A cysteine lay midway along an exposed strand of the target, a Maf-like protein from Betaproteobacteria. The 83-residue minibinder paired its third strand with that edge and laid a helix on either side. All structures and effects described here were computed predictions, judged at the interface rather than measured.

Target sequence: MHRGAILGKPALPEHAAAMLRELSGDTHQVLTAVCVSFGEHEHACVQQNNVQFCPLGDAQIAAYIATGEPLDKAGAYGIQGIGGVFVQHLAGSFTGVMGLPVFETIALLQRCGAAVPPFQAASCA

Starting binder: RPPPRIETFEDEDGYQNTAAALPGERGPIYIAVIGGHFPATPEQDADILRRARRRNRRFRARVPDAEPLTVAEFLREPFRRNR

A model of the two together, with the target as the first chain:
């Protein structure tokens, strides 16, 4: 399988359709890197997701594009919205696919002394 | 005019960029987030990490007096955009 080009936000509906056809019935990666710094300290990580789409028909793609949802989303879909109906399987972080891996971000912020919410999702493990 | 609290944009290579200053107990903490959707290719980790470090350093250097967002505001940003 060839390395595909990174998928940004579609400029036009036909670009969104092309992206959705490329993702249809296949598994793609969503990567999110987070870097946090304070003074001379810098902490960073990459959160990786594998997102499996079900096969998509032309009618499904057209109906989804007609909602307007894909036109401001990288990859032409939003996992947290109507586009979630295409996601058959996710290996990774839901918030990471949305664009901000909250668990990893909070962990990095705490290492730099940020004032974070008074709870930590992983602390009870 | 006050410096921007948060910058969000797609760069020319298709990566989604976010940069902001957040409050810390000992002063502002700077964060950058770089995202990408990649059909069928797993080997992007080193480049996206380098981009996140670079974005963080550039934002901090350009707007060292950026007014911080609250952490709660920052965490809600992707949900606000992506309703």
């Amino acid at each position: 399988m060839h390395r595909g080009a990174i998928l940004g936000k579609p400029a036009l509906p036909e670009h969104a359709a092309a992206m959705l056809r490329e993702l249809s019935g296949d598994t793609h990666q969503v990567l999110t890197a987070v870097c946090v710094s304070f003074g001379e300290h810098e902490h960073a990580c990459v959160q990786q997701n594998n997102v499996q789409f079900c096969p998509l028909g032309d009618a499904q793609i057209a109906a989804y594009i007609a909602t307007g949802e894909p036109l401001d989303k990288a990859g032409a879909y939003g996992i947290q919205g109507i586009g979630g109906v295409f996601v058959q399987h996710l290996a990774g972080s839901f918030t990471g696919v949305m664009g901000l891996p909250v668990f990893e971000t909070i962990a990095l912020l705490q290492r730099c002394g940020a004032a974070v919410p008074p709870f930590q999702a992983a602390s009870c493990a | 005019r006050p410096p921007p609290r948060i910058e969000t944009f797609e760069d020319e290579d298709g990566y989604q960029n976010t940069a902001a200053a957040l409050p810390g107990e000992r002063g502002p903490i700077y964060i950058a987030v770089i995202g990408g959707h990649f059909p069928a290719t797993p080997e992007q980790d080193a480049d996206i990490l380098r981009r996140a470090r670079r974005r963080n350093r550039r934002f901090r250097a350009r707007v060292p007096d950026a007014e911080p967002l609250t952490v709660a505001e920052f965490l809600r940003e992707p949900f606000r955009r992506n309703r």

Each step changed the best design so far, called the parent sequence. Changed residues always belong to the binder, and the partners they touch belong to the target.

## Step 1: Strands, loop and second helix

Arginine went in place of Thr18 and Pro39, alanine in place of Val33, and leucine in place of Phe79. Thr18 had no steady partner, Pro39 lay against target Gly4, Ala5, Leu7 and Glu22, Val33 against Val34 and Leu100, and Phe79 against Met98. With these changes, predicted affinity was lower. Arg39 gained a backbone hydrogen bond to Ala5, but Ala33 only grazed its partners, suggesting lost hydrophobic packing.

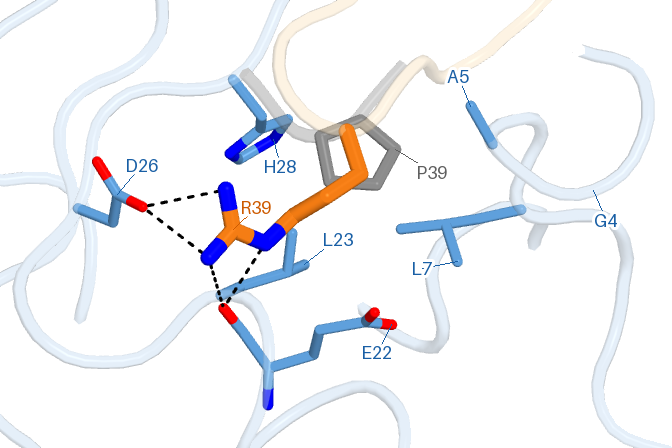
Arginine in place of Pro39 near target Ala5 and Glu22, with the old side chain gray, the new orange and target residues blue. Throughout, dashed lines are the polar contacts of just the one model drawn; the text goes by what most predictions agree on, which may be fewer bonds.

## Step 2: Larger side chains

Histidine went in place of Gly24, tryptophan in place of Ile31, leucine in place of Gly36, and tyrosine in place of Gln44. Ile31 had packed against target Val34 and Val36, and Gly36 bonded to Leu31's backbone, while the others made glancing contact. The modelled grip loosened sharply. Trp31 lay against Leu100 and Thr105 instead, and binder Val33 lost Leu100, so the added bulk may have disturbed a close fit.

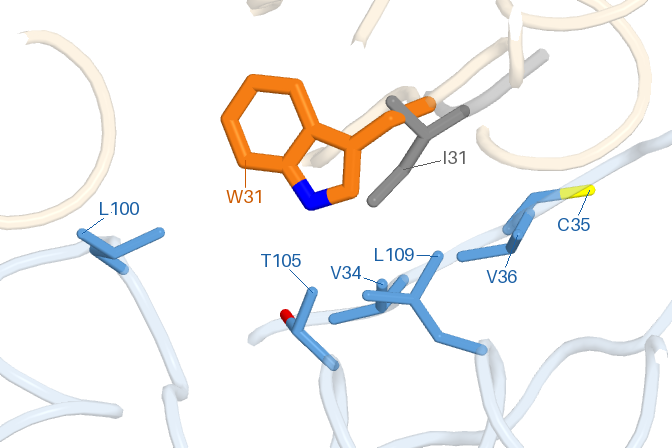
Tryptophan in place of Ile31, with target Val34, Val36, Leu100 and Thr105.

## Step 3: Aliphatic residues

Leucine went in place of Phe38, and valine in place of Ala52 and Pro78. These had touched target Ile6 and Leu31, Ala33, and Leu100, respectively. The variant was predicted to bind more avidly and became the parent sequence. Leu38 kept Leu31 and Val78 kept Leu100, while Val52 covered Ala33, Val34 and Cys35. Fuller coverage of that nonpolar strand plausibly helped, though no change was tested alone.

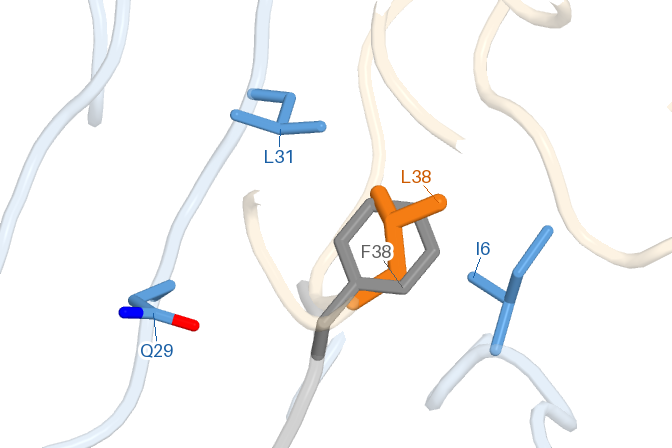
Leucine in place of Phe38, with target Ile6, Gln29 and Leu31.

## Step 4: Positions 22, 25, 37 and 52

Alanine went in place of Leu22, asparagine in place of Glu25, glutamine in place of His37, and isoleucine in place of Val52. His37 had nestled among target Leu7, Val30, Ala74, Gly75 and Tyr77. Leu22 touched Leu109, Glu25 bonded to Gly113, and Val52 covered the strand. Computed affinity fell steeply. Ile52 kept its contacts, but Ala22 lost its partner and Gln37 reached only Met1 and Leu7. Vacating the histidine's pocket probably contributed.

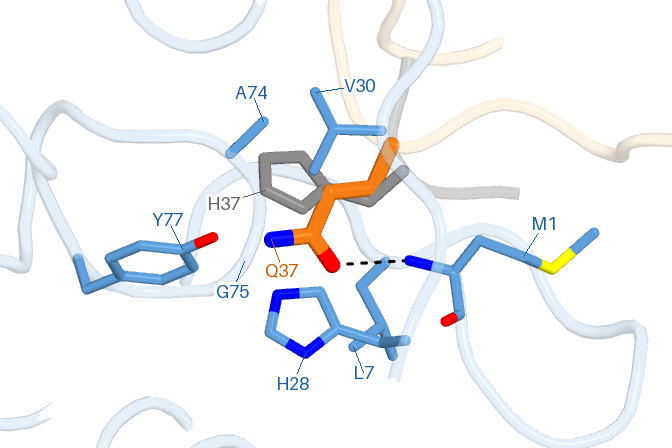
Glutamine in place of His37, with target Met1, Leu7, Val30 and Tyr77.

## Step 5: Positions 10, 37 and 60

Arginine went in place of Glu10, and threonine in place of His37 and Arg60. His37 had filled its pocket, while Glu10 and Arg60 hydrogen-bonded to the backbones of target Lys9 and Gly39. The predicted hold weakened. Both bonds disappeared, and Thr37 touched only Leu7 and His28, apparently too short to substitute for the ring.

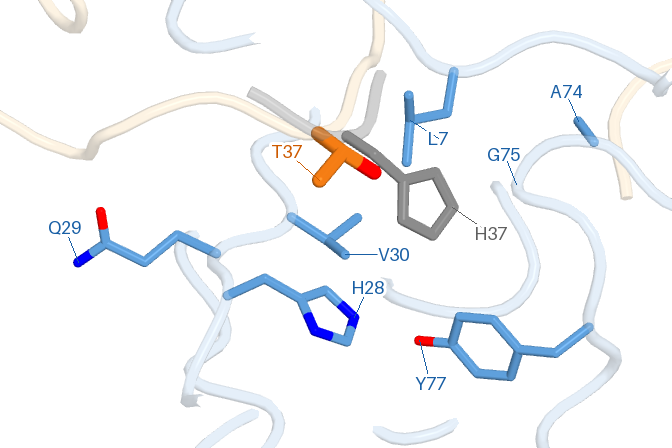
Threonine in place of His37, with target Leu7, His28 and Tyr77.

## Step 6: Positions 16, 26, 30 and 37

Leucine went in place of Gln16, threonine in place of Arg26, serine in place of Tyr30, and asparagine in place of His37. The first three had met target Ala74, Phe38 and Ser37, and His37 its pocket. This variant was expected to bind less avidly than the parent sequence. Ser30 added a hydrogen bond, but positions 16 and 26 lost their packing and Asn37 kept only Leu7. An amide again seemed a poor substitute for histidine.

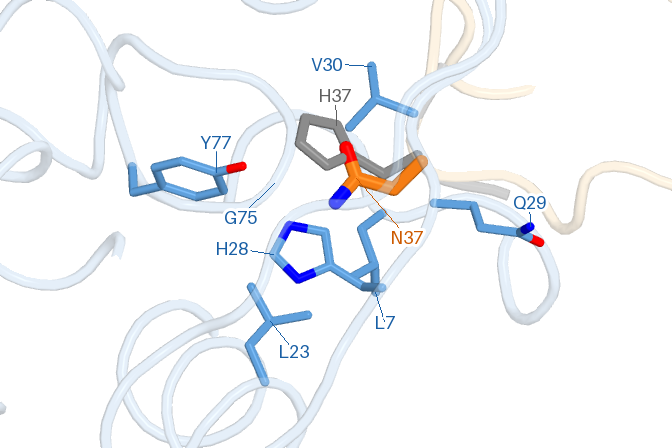
Asparagine in place of His37, with target Leu7, Val30 and Tyr77.

## Step 7: Along the paired strand

Tryptophan went in place of Tyr30, valine in place of Ile34, and arginine in place of Pro39. The first two had paired with the backbones of target Ser37 and Ala33, while Pro39 skimmed Gln29 and Leu31. Predicted affinity was much lower. Both pairings survived and Arg39 formed a salt bridge with Asp26, so the contacts did not explain the drop.

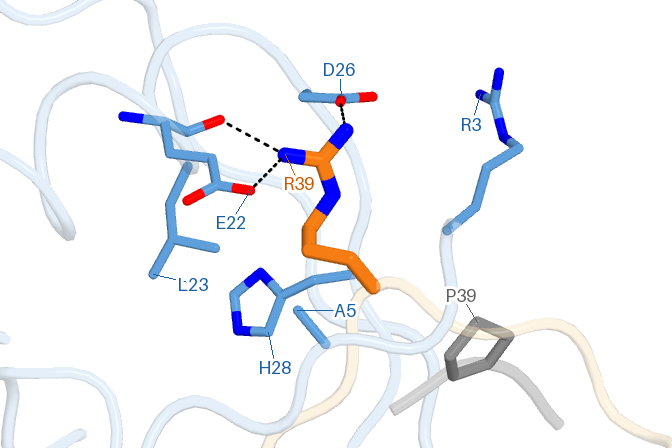
Arginine in place of Pro39 near target Ala5, Glu22 and Asp26, with the old binder laid onto the new pose.

## Step 8: Positions 28, 35 and 45

Alanine went in place of Pro28, and arginine in place of Gly35 and Asp45. Pro28 and Gly35 had only brushed the target, and Asp45 hydrogen-bonded to Gln48. The modelled grip stayed about the same, and the parent sequence was kept. Arg35 reached Val30, Thr32, Met98 and Gly99, and Arg45 added Val46. Binder Val33 and His37 lost Leu100 and Tyr77, perhaps offsetting those gains.

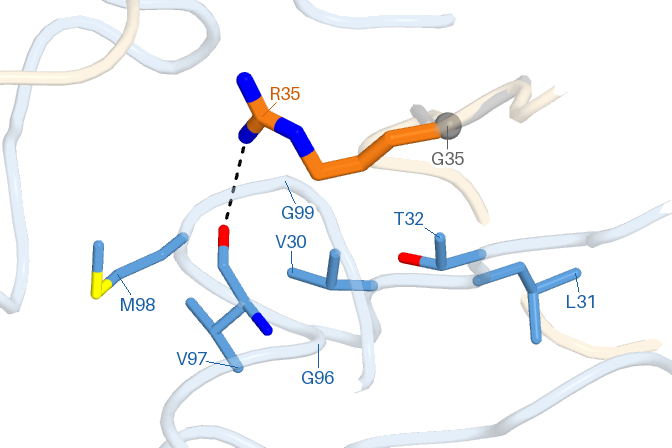
Arginine in place of Gly35, with target Val30, Thr32 and Met98.

## Step 9: Positions 30, 35 and 60

Glutamine went in place of Tyr30, and leucine in place of Gly35 and Arg60. Tyr30 had paired with target Ser37, Gly35 grazed Leu31 and Thr32, and Arg60 bonded to Gly39. Far less avid binding was predicted. Leu35 found Val30 and Gly99, but Leu60 had no steady partner and binder Asn56 lost its bond to Cys35. Losing these polar anchors may have mattered, since position 35 had already tolerated bulk.

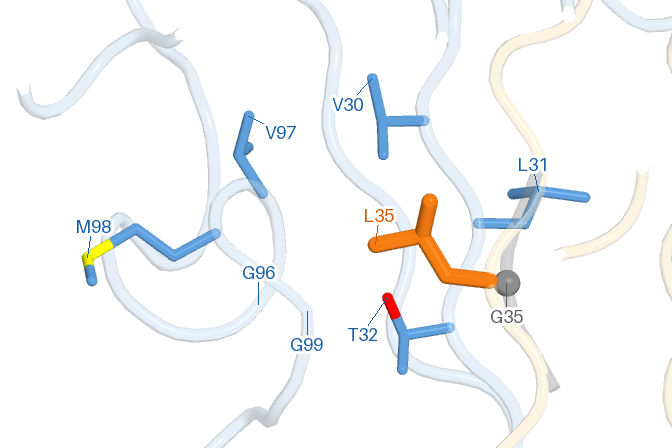
Leucine in place of Gly35, with target Val30 and Gly99.

## Step 10: The loop and both helices

Arginine went in place of Pro39 and Asp45, asparagine in place of Gln44, and isoleucine in place of Leu75. Asp45 had bonded to target Gln48, and the others touched only lightly. Predicted affinity rose, making this the parent sequence. Arg39 formed a salt bridge with Asp26, Arg45 kept Gln48 while packing against Leu31 and Val46, and Ile75 settled onto Leu100 and Val102. The added packing may have helped, particularly as Arg39 had also appeared in weaker designs.

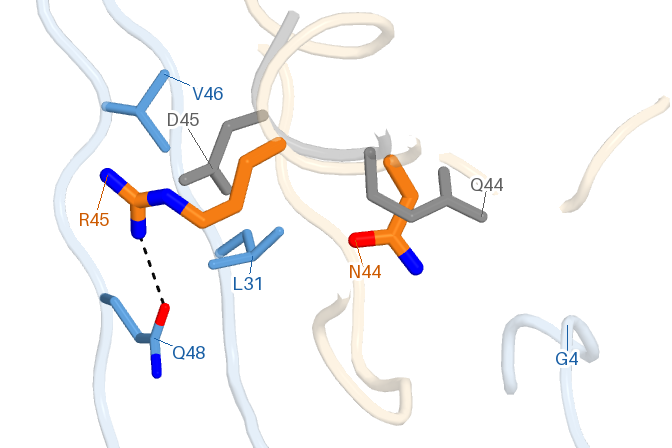
Arginine in place of Asp45 and asparagine in place of Gln44, with target Leu31, Val46 and Gln48.

## Step 11: Positions 32, 40, 56 and 79

Methionine went in place of Ala32, lysine in place of Ala40, arginine in place of Asn56, and tyrosine in place of Phe79. Ala32 and Asn56 had bonded to target Cys35, Ala40 to Gln29, and Phe79 lay on Thr95, Met98, Leu100 and Val102. The computed grip slackened. Tyr79 added a bond to Leu100, but Lys40 and Arg56 lost their bonds to Gln29 and Cys35, possibly because longer side chains fitted poorly.

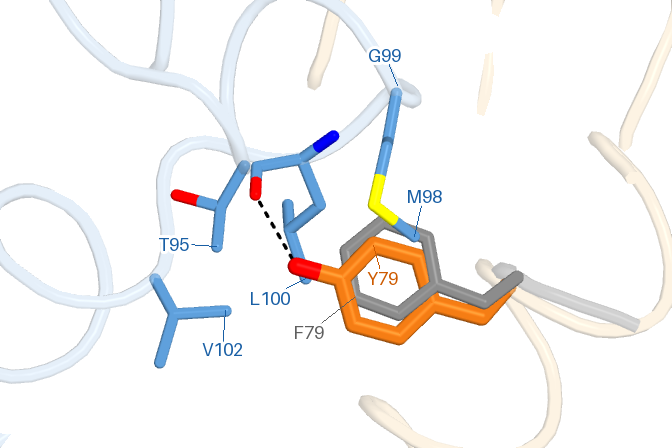
Tyrosine in place of Phe79, with target Thr95, Met98, Leu100 and Val102.

## Step 12: Positions 34, 35 and 39

Valine went in place of Ile34, glutamine in place of Gly35, and phenylalanine in place of Arg39. Ile34 had paired with target Ala33, Gly35 made slight contact, and Arg39 bridged to Asp26. The variant was expected to bind about as well as the parent sequence, which stayed. Gln35 bonded to Thr32 and Gly96, and Phe39 packed against Glu22, Leu23 and His28, among others. The salt bridge thus seemed replaceable.

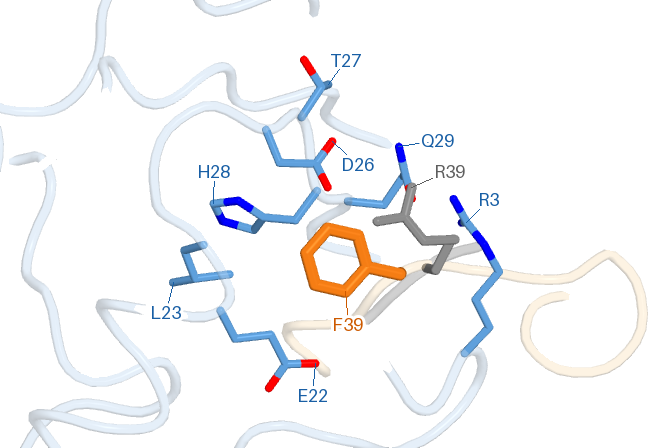
Phenylalanine in place of Arg39, with target Glu22, Leu23, Asp26 and His28.

## Step 13: Positions 13, 14, 38 and 39

Isoleucine went in place of Asp13, lysine in place of Gly14, phenylalanine in place of Leu38, and glutamate in place of Arg39. The first two had skimmed target Ile6, Leu38 packed against Ile6 and Leu31, and Arg39 met Asp26. Modelled affinity dropped greatly. Phe38 preserved its contacts, but Glu39 lost the bridge and may have been repelled by Asp26. Binder Glu10 and Tyr15 also lost their hold on the target's N-terminal loop.

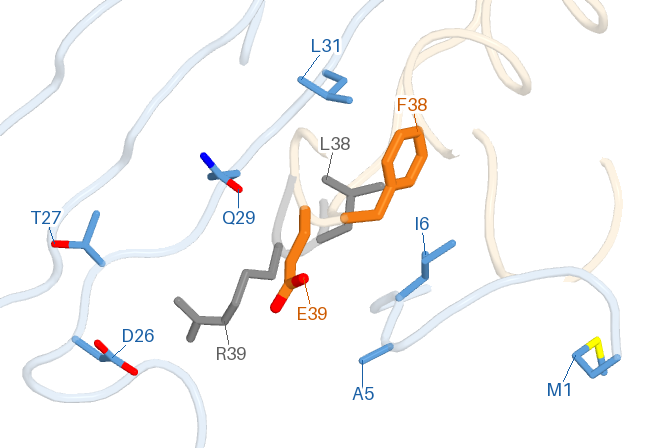
Phenylalanine in place of Leu38 and glutamate in place of Arg39, with target Ile6, Asp26 and Leu31.

## Step 14: Positions 16, 40, 53 and 79

Aspartate went in place of Gln16, valine in place of Ala40, lysine in place of Arg53, and isoleucine in place of Phe79. Gln16 had touched target Ala74, Ala40 touched Gln29 and Leu31, Arg53 bridged to Glu42, and Phe79 covered the patch around Met98. The predicted grip loosened. Val40 added Gln48, but Asp16 drew away, Lys53 lost the bridge and Ile79 kept only Met98. Those losses probably outweighed the gain.

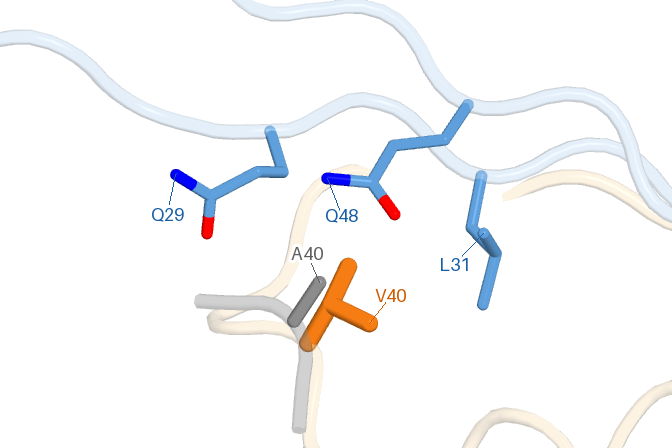
Valine in place of Ala40, with target Gln29, Leu31 and Gln48.

## Step 15: Polar residues

Arginine went in place of Glu10, glutamate in place of Tyr30, serine in place of Ile48, and histidine in place of Phe74. Glu10 and Tyr30 had bonded to target Lys9 and Ser37, Ile48 covered Leu31, Ala33 and Val46, and Phe74 touched Leu100. Less avid binding was expected. Glu30 and His74 kept their partners, but Arg10 lost its bond and little Ser48 scarcely reached the nonpolar patch, likely leaving it poorly covered.

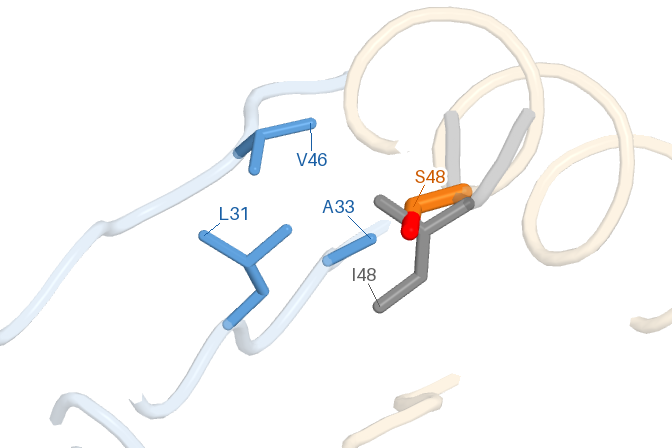
Serine in place of Ile48, with target Leu31, Ala33 and Val46.

## Step 16: Both ends of the third strand

Valine went in place of Pro28, glycine in place of Leu38, and proline in place of Arg39. Pro28 had grazed target Ser37 and Phe38, Leu38 touched Ile6 and Leu31, and Arg39 held Asp26. Predicted affinity was essentially unchanged, and the parent sequence stood. Gly38 retained the backbone bond to Gln29, while the packing and salt bridge vanished, suggesting that neither was essential.

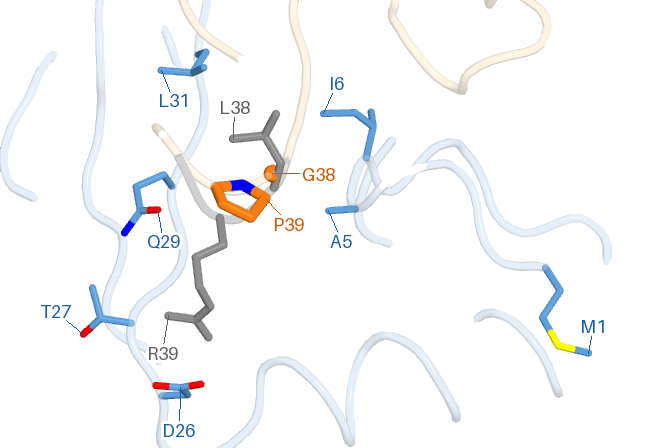
Glycine in place of Leu38 and proline in place of Arg39, with target Ile6, Asp26 and Gln29.

## Step 17: Positions 23, 30 and 44

Alanine went in place of Pro23, tryptophan in place of Tyr30, and glutamine in place of Asn44. Tyr30 had paired with target Ser37, and the others hardly touched. The modelled grip was much as before, so the parent sequence remained. Trp30 kept the backbone pairing and the others stayed peripheral, suggesting that this tryptophan alone had not caused step 7's drop.

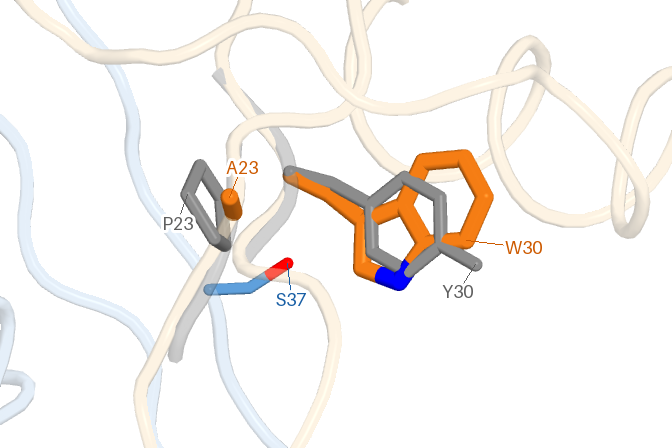
Tryptophan in place of Tyr30 and alanine in place of Pro23, with target Ser37.

## Step 18: Three isoleucines

Valine went in place of Ile29, glutamate in place of Ile31, and proline in place of Ile75. Ile29 had touched target Phe38, Cys112 and Ala114, Ile31 touched Val34 and Val36, and Ile75 touched Leu100 and Val102. The variant was predicted to bind less avidly. Val29 lost Cys112, Glu31 put a charge against the valines, and Pro75 only grazed Leu100 and may have distorted its helix. Each plausibly contributed.

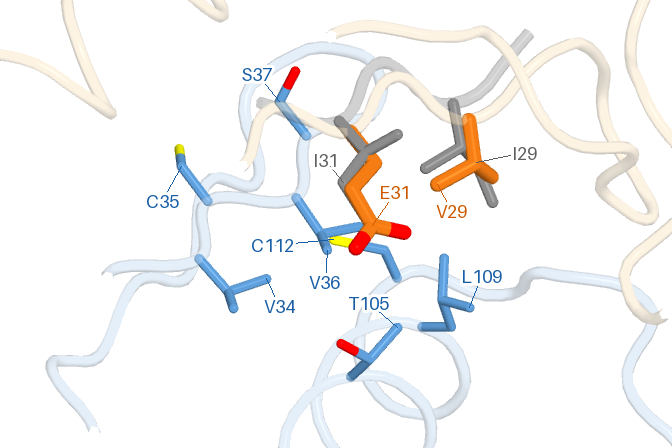
Valine in place of Ile29 and glutamate in place of Ile31, with target Val34, Val36 and Cys112.

## What the target favored

The best design came from step 10 and carried the changes of step 3. It was predicted to bind far better than the start, with a confidently modelled interface.

Final binder: RPPPRIETFEDEDGYQNTAAALPGERGPIYIAVIGGHLRATPENRADILRRVRRRNRRFRARVPDAEPLTVAEFIREVFRRNR

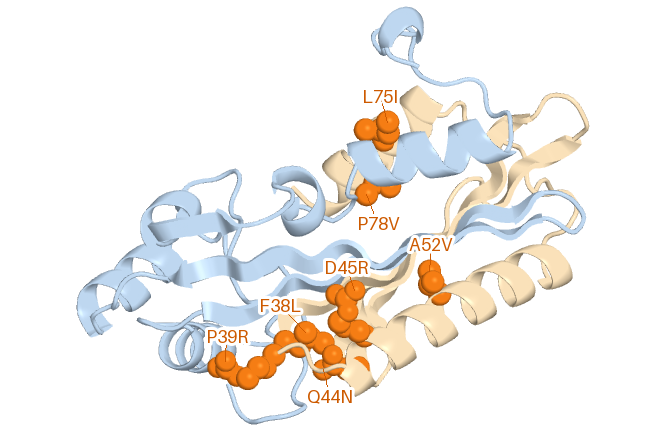
The final complex, with the target pale blue, the binder pale orange and side chains differing from the start as orange spheres.

The predictions favored backbone pairing from binder positions 30 to 38 along the target strand from Ser37 to Gln29, flanked by hydrophobic packing. Binder Ile29, Ile31, Val33, Ile75 and Phe79 covered the face bearing target Val34, Val36, Leu100 and Cys112, while Ile48 and Val52 covered target Leu31, Ala33 and Cys35. Histidine suited position 37, beside target Val30 and Tyr77. At the rim, the favored designs kept binder Glu10, Asn56 and Arg60 for hydrogen bonds and Arg53 opposite target Glu42.

Binder positions 28, 35, 38, 39 and 44 allowed some variety. Although changes always came in groups, the predictions argued against replacing His37, bulk or charge at 31, shrinking 33, 48 or 79, glutamate at 39, and proline at 75.